User: The target is an SCP2 sterol-binding domain-containing protein from a Deltaproteobacteria bacterium.

Target sequence: MAEPLSVKPIFEAMPFSLNKEAVKEAAAVYQFNLSGEGGGQFVVAIKNGACTVQEGVTPAPDATISAAAADYLSVVTGAVPFGLAYINGRLKVEGDLRLVLRLGTYFAPQS

Starting minibinder: DEFEAALIALGISRKIARKLIRFMEEHPDNWAAVKNYFLDLFEEEDEDLSDEQVIEALLLLEYVWDYFYRRKLARLRRQ

Modelled complex:
């Protein structure tokens, strides 16, 4: 097998990858439940122009994202559009879908 | 055009569809900006779409953006 990819480094980098202009006044808490090898549970909070990440669970997230770790990696690396993963059931969202859609815009790379 | 007609078929007004197409043409290398503009338009224009309709519209938007953007890049690299 090829070496498995892990989501943890991606989450750990999020606070340092924030596009300050895009995040402006956003405030939201996201629960990620990523299954399989290289996955985990992560809480991402966007507030006051900053991003914080903690491993674990929170009792009242604004949205919950559930996927296999590999599927999540495909989406965040740009290999698979978010909408396609969502429609195909590879990525499940509970709570505020529109907050999840905006989350990706806070970390947009310059291309 | 075909993209405008597809957006209208998903339930997006012609007014909103044209705004999206124009914005996308003005920001061809910034998908995040296009996505944010799309989401903002629902709040500003009182467009009443279901979550499924929003996702389907975003898929179409991303497909068309990616298709034309990649074709644009290929032409620029050959110059």
């Amino acid at each position: 097998m090829a070496e498995p990819l892990s989501v943890k480094p991606i989450f750990e980098a999020m606070p340092f990858s924030l596009n300050k202009e895009a995040v402006k006044e956003a405030a939201a808490v996201y629960q990620f439940n990523l299954s399989g090898e290289g996955g985990g549970q992560f809480v991402v909070a966007i507030k006051n122009g900053a991003c914080t990440v903690q491993e674990g669970v929170t009792p009242a997230p604004d949205a919950t994202i559930s996927a296999a770790a590999a599927d999540y990696l495909s989406v965040v690396t740009g290999a698979v559009p978010f909408g396609l993963a969502y429609i195909n059931g590879r990525l499940k969202v509970e709570g505020d879908l529109r907050l999840v859609l905006r989350l990706g815009t806070y970390f947009a790379p310059q291309s | 055009d075909e993209f405008e007609a597809a957006l209208i078929a998903l339930g997006i007004s012609r007014k909103i569809a044209r705004k999206l197409i124009r914005f996308m043409e003005e920001h061809p290398d910034n998908w995040a900006a296009v996505k944010n503009y799309f989401l903002d338009l629902f709040e500003e224009e009182d467009e009443d779409l279901s979550d499924e309709q929003v996702i389907e519209a975003l898929l179409l938007l991303e497909y068309v953006w990616d298709y034309f953007y990649r074709r644009k890049l290929a032409r620029l690299r050959r110059q």

Model: All structures and outcomes here are computed predictions, not laboratory measurements.

User: The first trial makes the binder edits I55L and E62D. I55 packs against the target's F82, G83, Y86, I87, L97 and L101, while E62 grazes P81. What happens?

Model: Predicted binding is weaker, and no reliable pose emerges. Leucine branches differently and may fit that hydrophobic patch less well, though E62D could contribute.

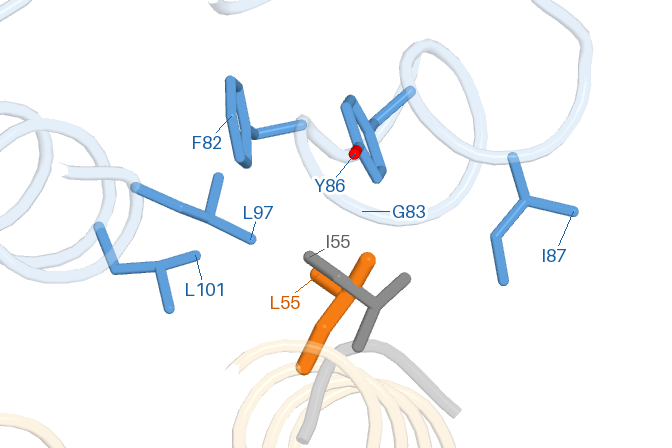
I55L against target F82, G83, Y86, I87, L97 and L101, with the old side chain gray, the new orange and target residues blue. Here and below, any dashes link polar atoms that lie close in one sampled model; the discussion ignores those that don't recur across predictions.

User: What about N36Q, L39E and Y69T? N36 hydrogen-bonds to the target's R102 and T105, L39 rests on L101 and R102, and Y69 brushes S111.

Model: Computed binding goes down, leaving the binder's placement uncertain. A charge beside the target's nonpolar L101 is one plausible cost.

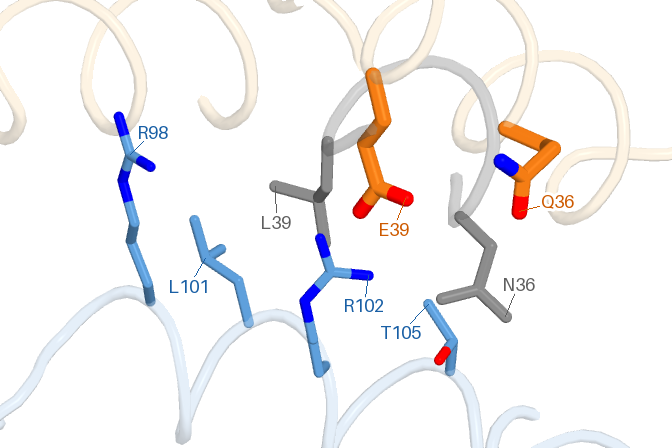
L39E and N36Q near target R98, L101, R102 and T105.

User: Next come K35E, E62T and Y69L. K35 lies against target L101 and T105, hydrogen-bonding to the L101 backbone; the other two make only glancing contacts.

Model: The set is predicted to be harmful, with no dependable pose. Glutamate cannot donate lysine's hydrogen bond, which may matter.

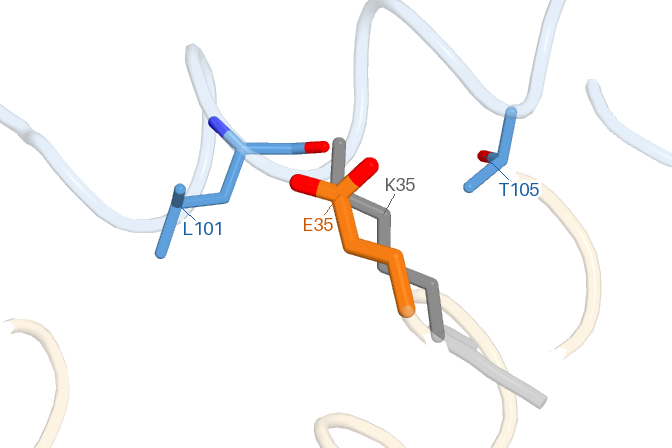
K35E beside target L101 and T105.

User: And E47V with V54L? E47, in a loop, has no steady contact, and V54 just reaches target R98 and L101.

Model: Predicted binding is stronger, making this the running best. L54 packs against R98 and L101, and V47 forms a backbone hydrogen bond with R98, although the binder's N36 loses its bond to T105. The longer leucine probably fills a gap, but either edit could be responsible.

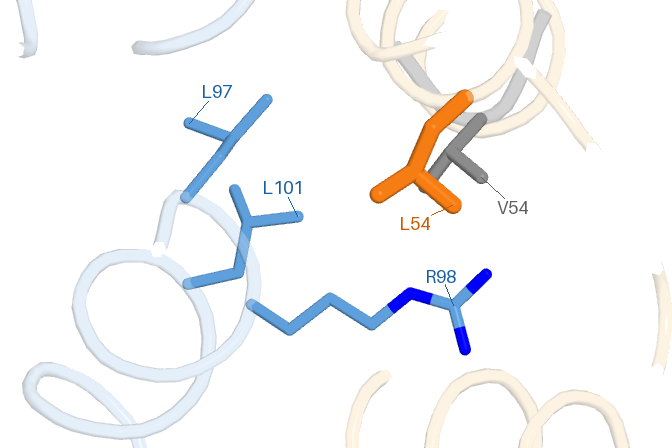
V54L with target L97, R98 and L101.

User: From there, how do D40Y and L59F fare? D40 forms a salt bridge with target R102, and L59 sits on G83 and L84.

Model: Computed binding drops sharply, and the model cannot settle on a pose. Tyrosine gives up the charge pairing, and phenylalanine may crowd the target helix.

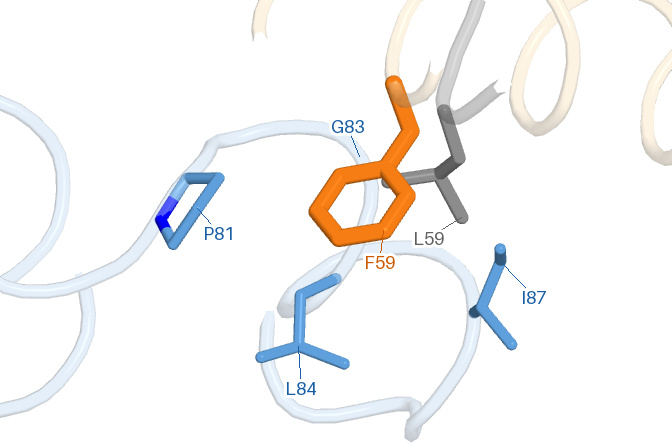
L59F near target P81, G83, L84 and I87.

User: Consider L39I, V47A and D51W. L39 packs against target L101 and R102, with a backbone hydrogen bond to R102. V47 has its bond to R98, and D51 touches L97.

Model: Together they are predicted to be very damaging, without a trustworthy pose. Altered branching at 39 or tryptophan's bulk could disturb the packing.

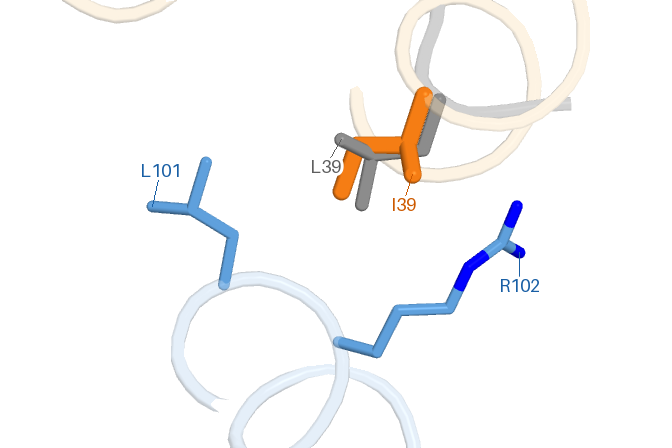
L39I by target L101 and R102, with the variant overlaid on the earlier pose.

User: What if D40K comes with L54V? D40 pairs with target R102, while L54 contacts R98 and L101.

Model: Predicted binding is much weaker, and the pose is unresolved. Lysine likely repels R102, while valine undoes the longer reach at 54.

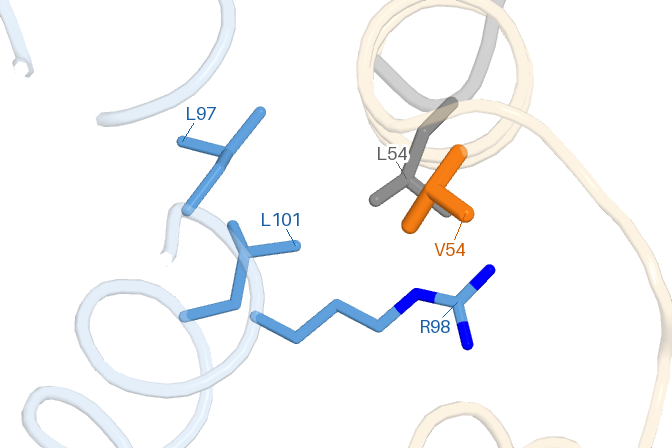
L54V with target L97, R98 and L101.

User: How about L39V and L58I? L39 leans on target L101 and R102, and L58 now only skims L101.

Model: Computed binding falls steeply, with no firm placement. Both new side chains branch next to the backbone, which suits helices less well and may spoil the fit around L101.

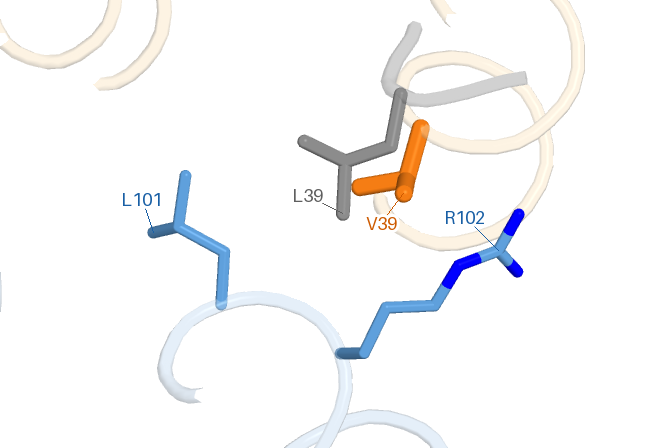
L39V beside target L101 and R102.

User: Take D40Q and V47W, at the salt bridge to target R102 and the backbone bond to R98.

Model: This pair is predicted to be strongly harmful, and no convincing pose appears. Neutral glutamine cannot form a salt bridge, so the charge seems important, though tryptophan may also disturb the loop.

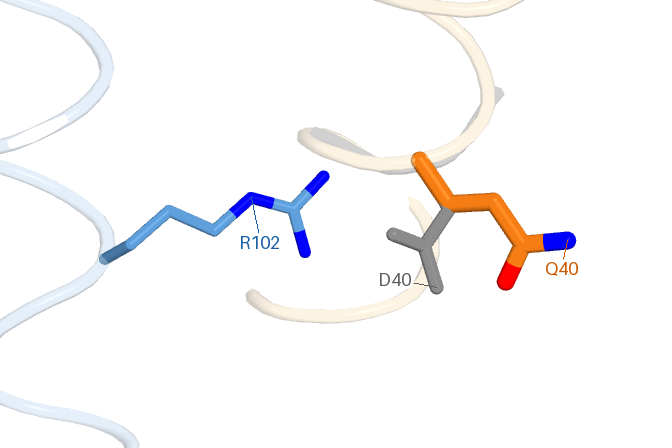
D40Q facing target R102, with the variant overlaid on the earlier pose.

User: And N36S with L59V? N36 hydrogen-bonds to target R102 and rests on T105; L59 covers G83 and L84.

Model: These are predicted to be tolerated, with about the same result, so the running best stands. S36 keeps only the T105 contact and V59 only G83. The R102 hydrogen bond and L84 contact look dispensable here.

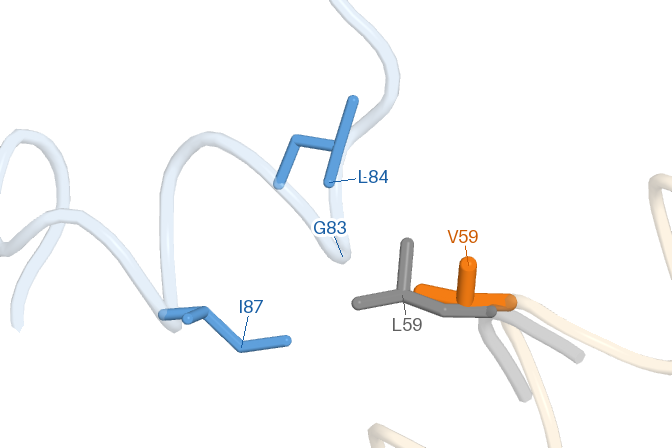
L59V near target G83, L84 and I87.

User: What do L39M and L59N do? The leucines meet target L101 and R102, and G83 and L84, respectively.

Model: Predicted binding weakens, and the pose is doubtful. Flexible methionine may pack less snugly, and polar asparagine is an unlikely match for a nonpolar surface.

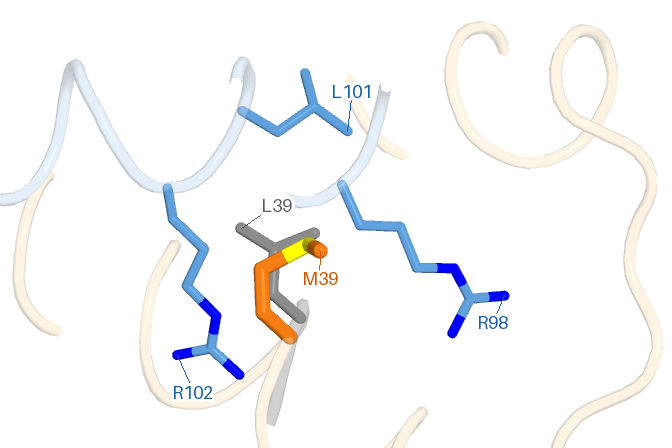
L39M with target R98, L101 and R102.

User: Next are N36D and L39Y. Both original residues contact target R102, with N36 also on T105 and L39 on L101.

Model: Computed binding goes far down, with no credible pose. Aspartate could in principle pair with R102, so the large tyrosine is the likelier problem, but the two are not separated.

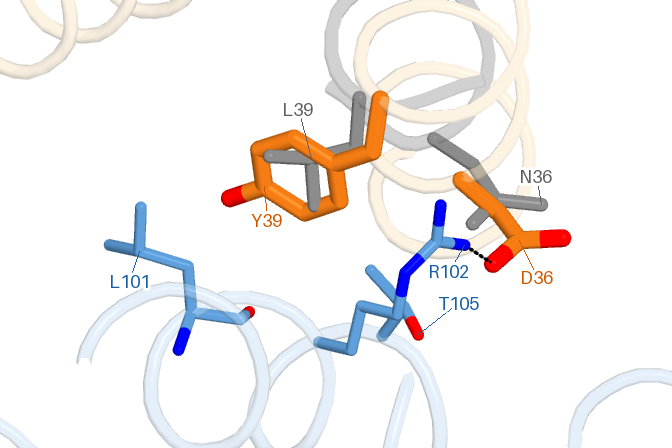
L39Y and N36D near target L101, R102 and T105.

User: What about K35L, F42L and E56R? In the running best, K35 grazes target L101 and T105, F42 brushes R98, and E56 has no steady partner.

Model: The trio is predicted to be highly advantageous and becomes the running best. L35 packs against T105, L42 against R98 and R56 against I87. The binder's N36 regains its bond to T105, and L54 trades R98 for L97. Closer packing probably helps, though no single edit can take the credit.

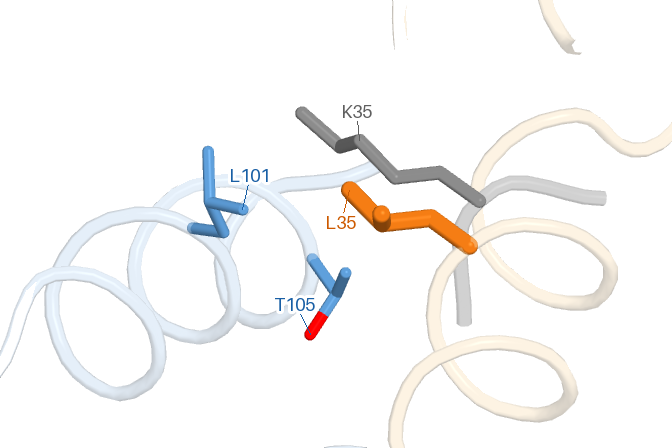
K35L beside target L101 and T105.

User: From that design, consider L39I, L42F and L59Q. L39 contacts target R98, L101 and R102, L42 rests on R98, and L59 on G83.

Model: Predicted binding is far weaker. I39 loses R98, F42 hardly reaches it, and Q59 only skims G83 and L84. The binder's N36 also loses its bond to R102. Packing appears to loosen on both binder helices.

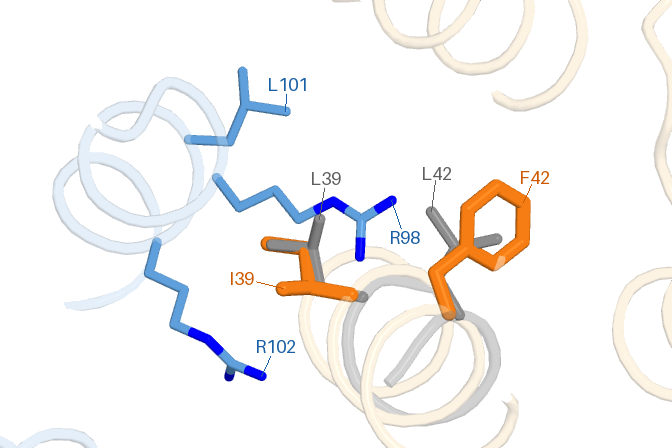
L39I and L42F with target R98, L101 and R102.

User: And N30S with L59I? N30 is a loop residue without a steady contact, while L59 touches target G83.

Model: Computed binding goes up, and both edits join the running best. I59 reaches I87 as well as G83, and the binder's L35 picks up L101. S30 makes no lasting contact, so isoleucine's fit is the likelier explanation, though unproven.

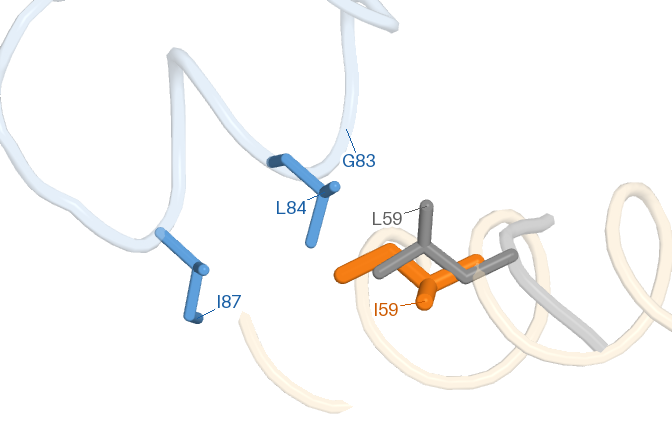
L59I near target G83, L84 and I87.

User: How do A6R, K15R and L58Y fare? A6 and K15 have no stable target contacts, and L58 packs against L101.

Model: They are predicted to be helpful and are kept. Y58 spans F82, G83 and L101; the binder's L54 regains R98, while I55 loses L97. The ring's broader coverage may account for the gain. Neither new arginine steadily touches the target, so contacts reveal no role for them.

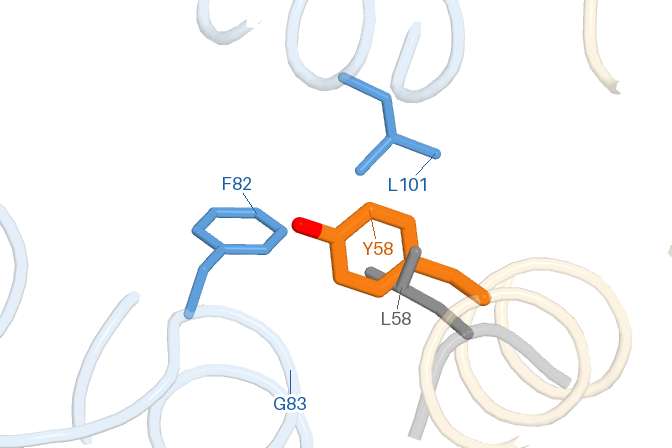
L58Y against target F82, G83 and L101.

User: Which design is best overall, and what does this target want?

Model: The design from that trial, with a confidently modelled interface and far stronger predicted binding than the start: DEFEARLIALGISRRIARKLIRFMEEHPDSWAAVLNYFLDLLEEEDVDLSDEQLIRAYILLEYVWDYFYRRKLARLRRQ

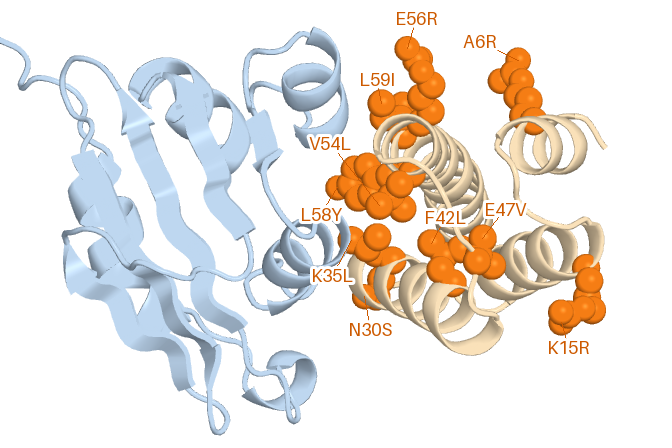
The whole final complex, target pale blue and binder pale orange, with side chains changed from the start as orange spheres.

The predictions favor hydrophobic cover over the target's F82, G83, Y86, I87, L97 and L101, supplied by the binder's L54, I55, Y58 and I59, with D51 on L97 and R56 on I87. They also favor leucines at 35, 39 and 42 along target T105, L101, R102 and R98, with V47 making a backbone bond to R98. Target R102 is best met by negative charge, from D40 and E43, while binder position 36 appears to accept serine as well as asparagine.

They disfavor removing the charge at 40, replacing L39 even with a similar side chain, and putting polar or aromatic residues at 59. Every trial combines edits, so these preferences for individual positions remain inferences.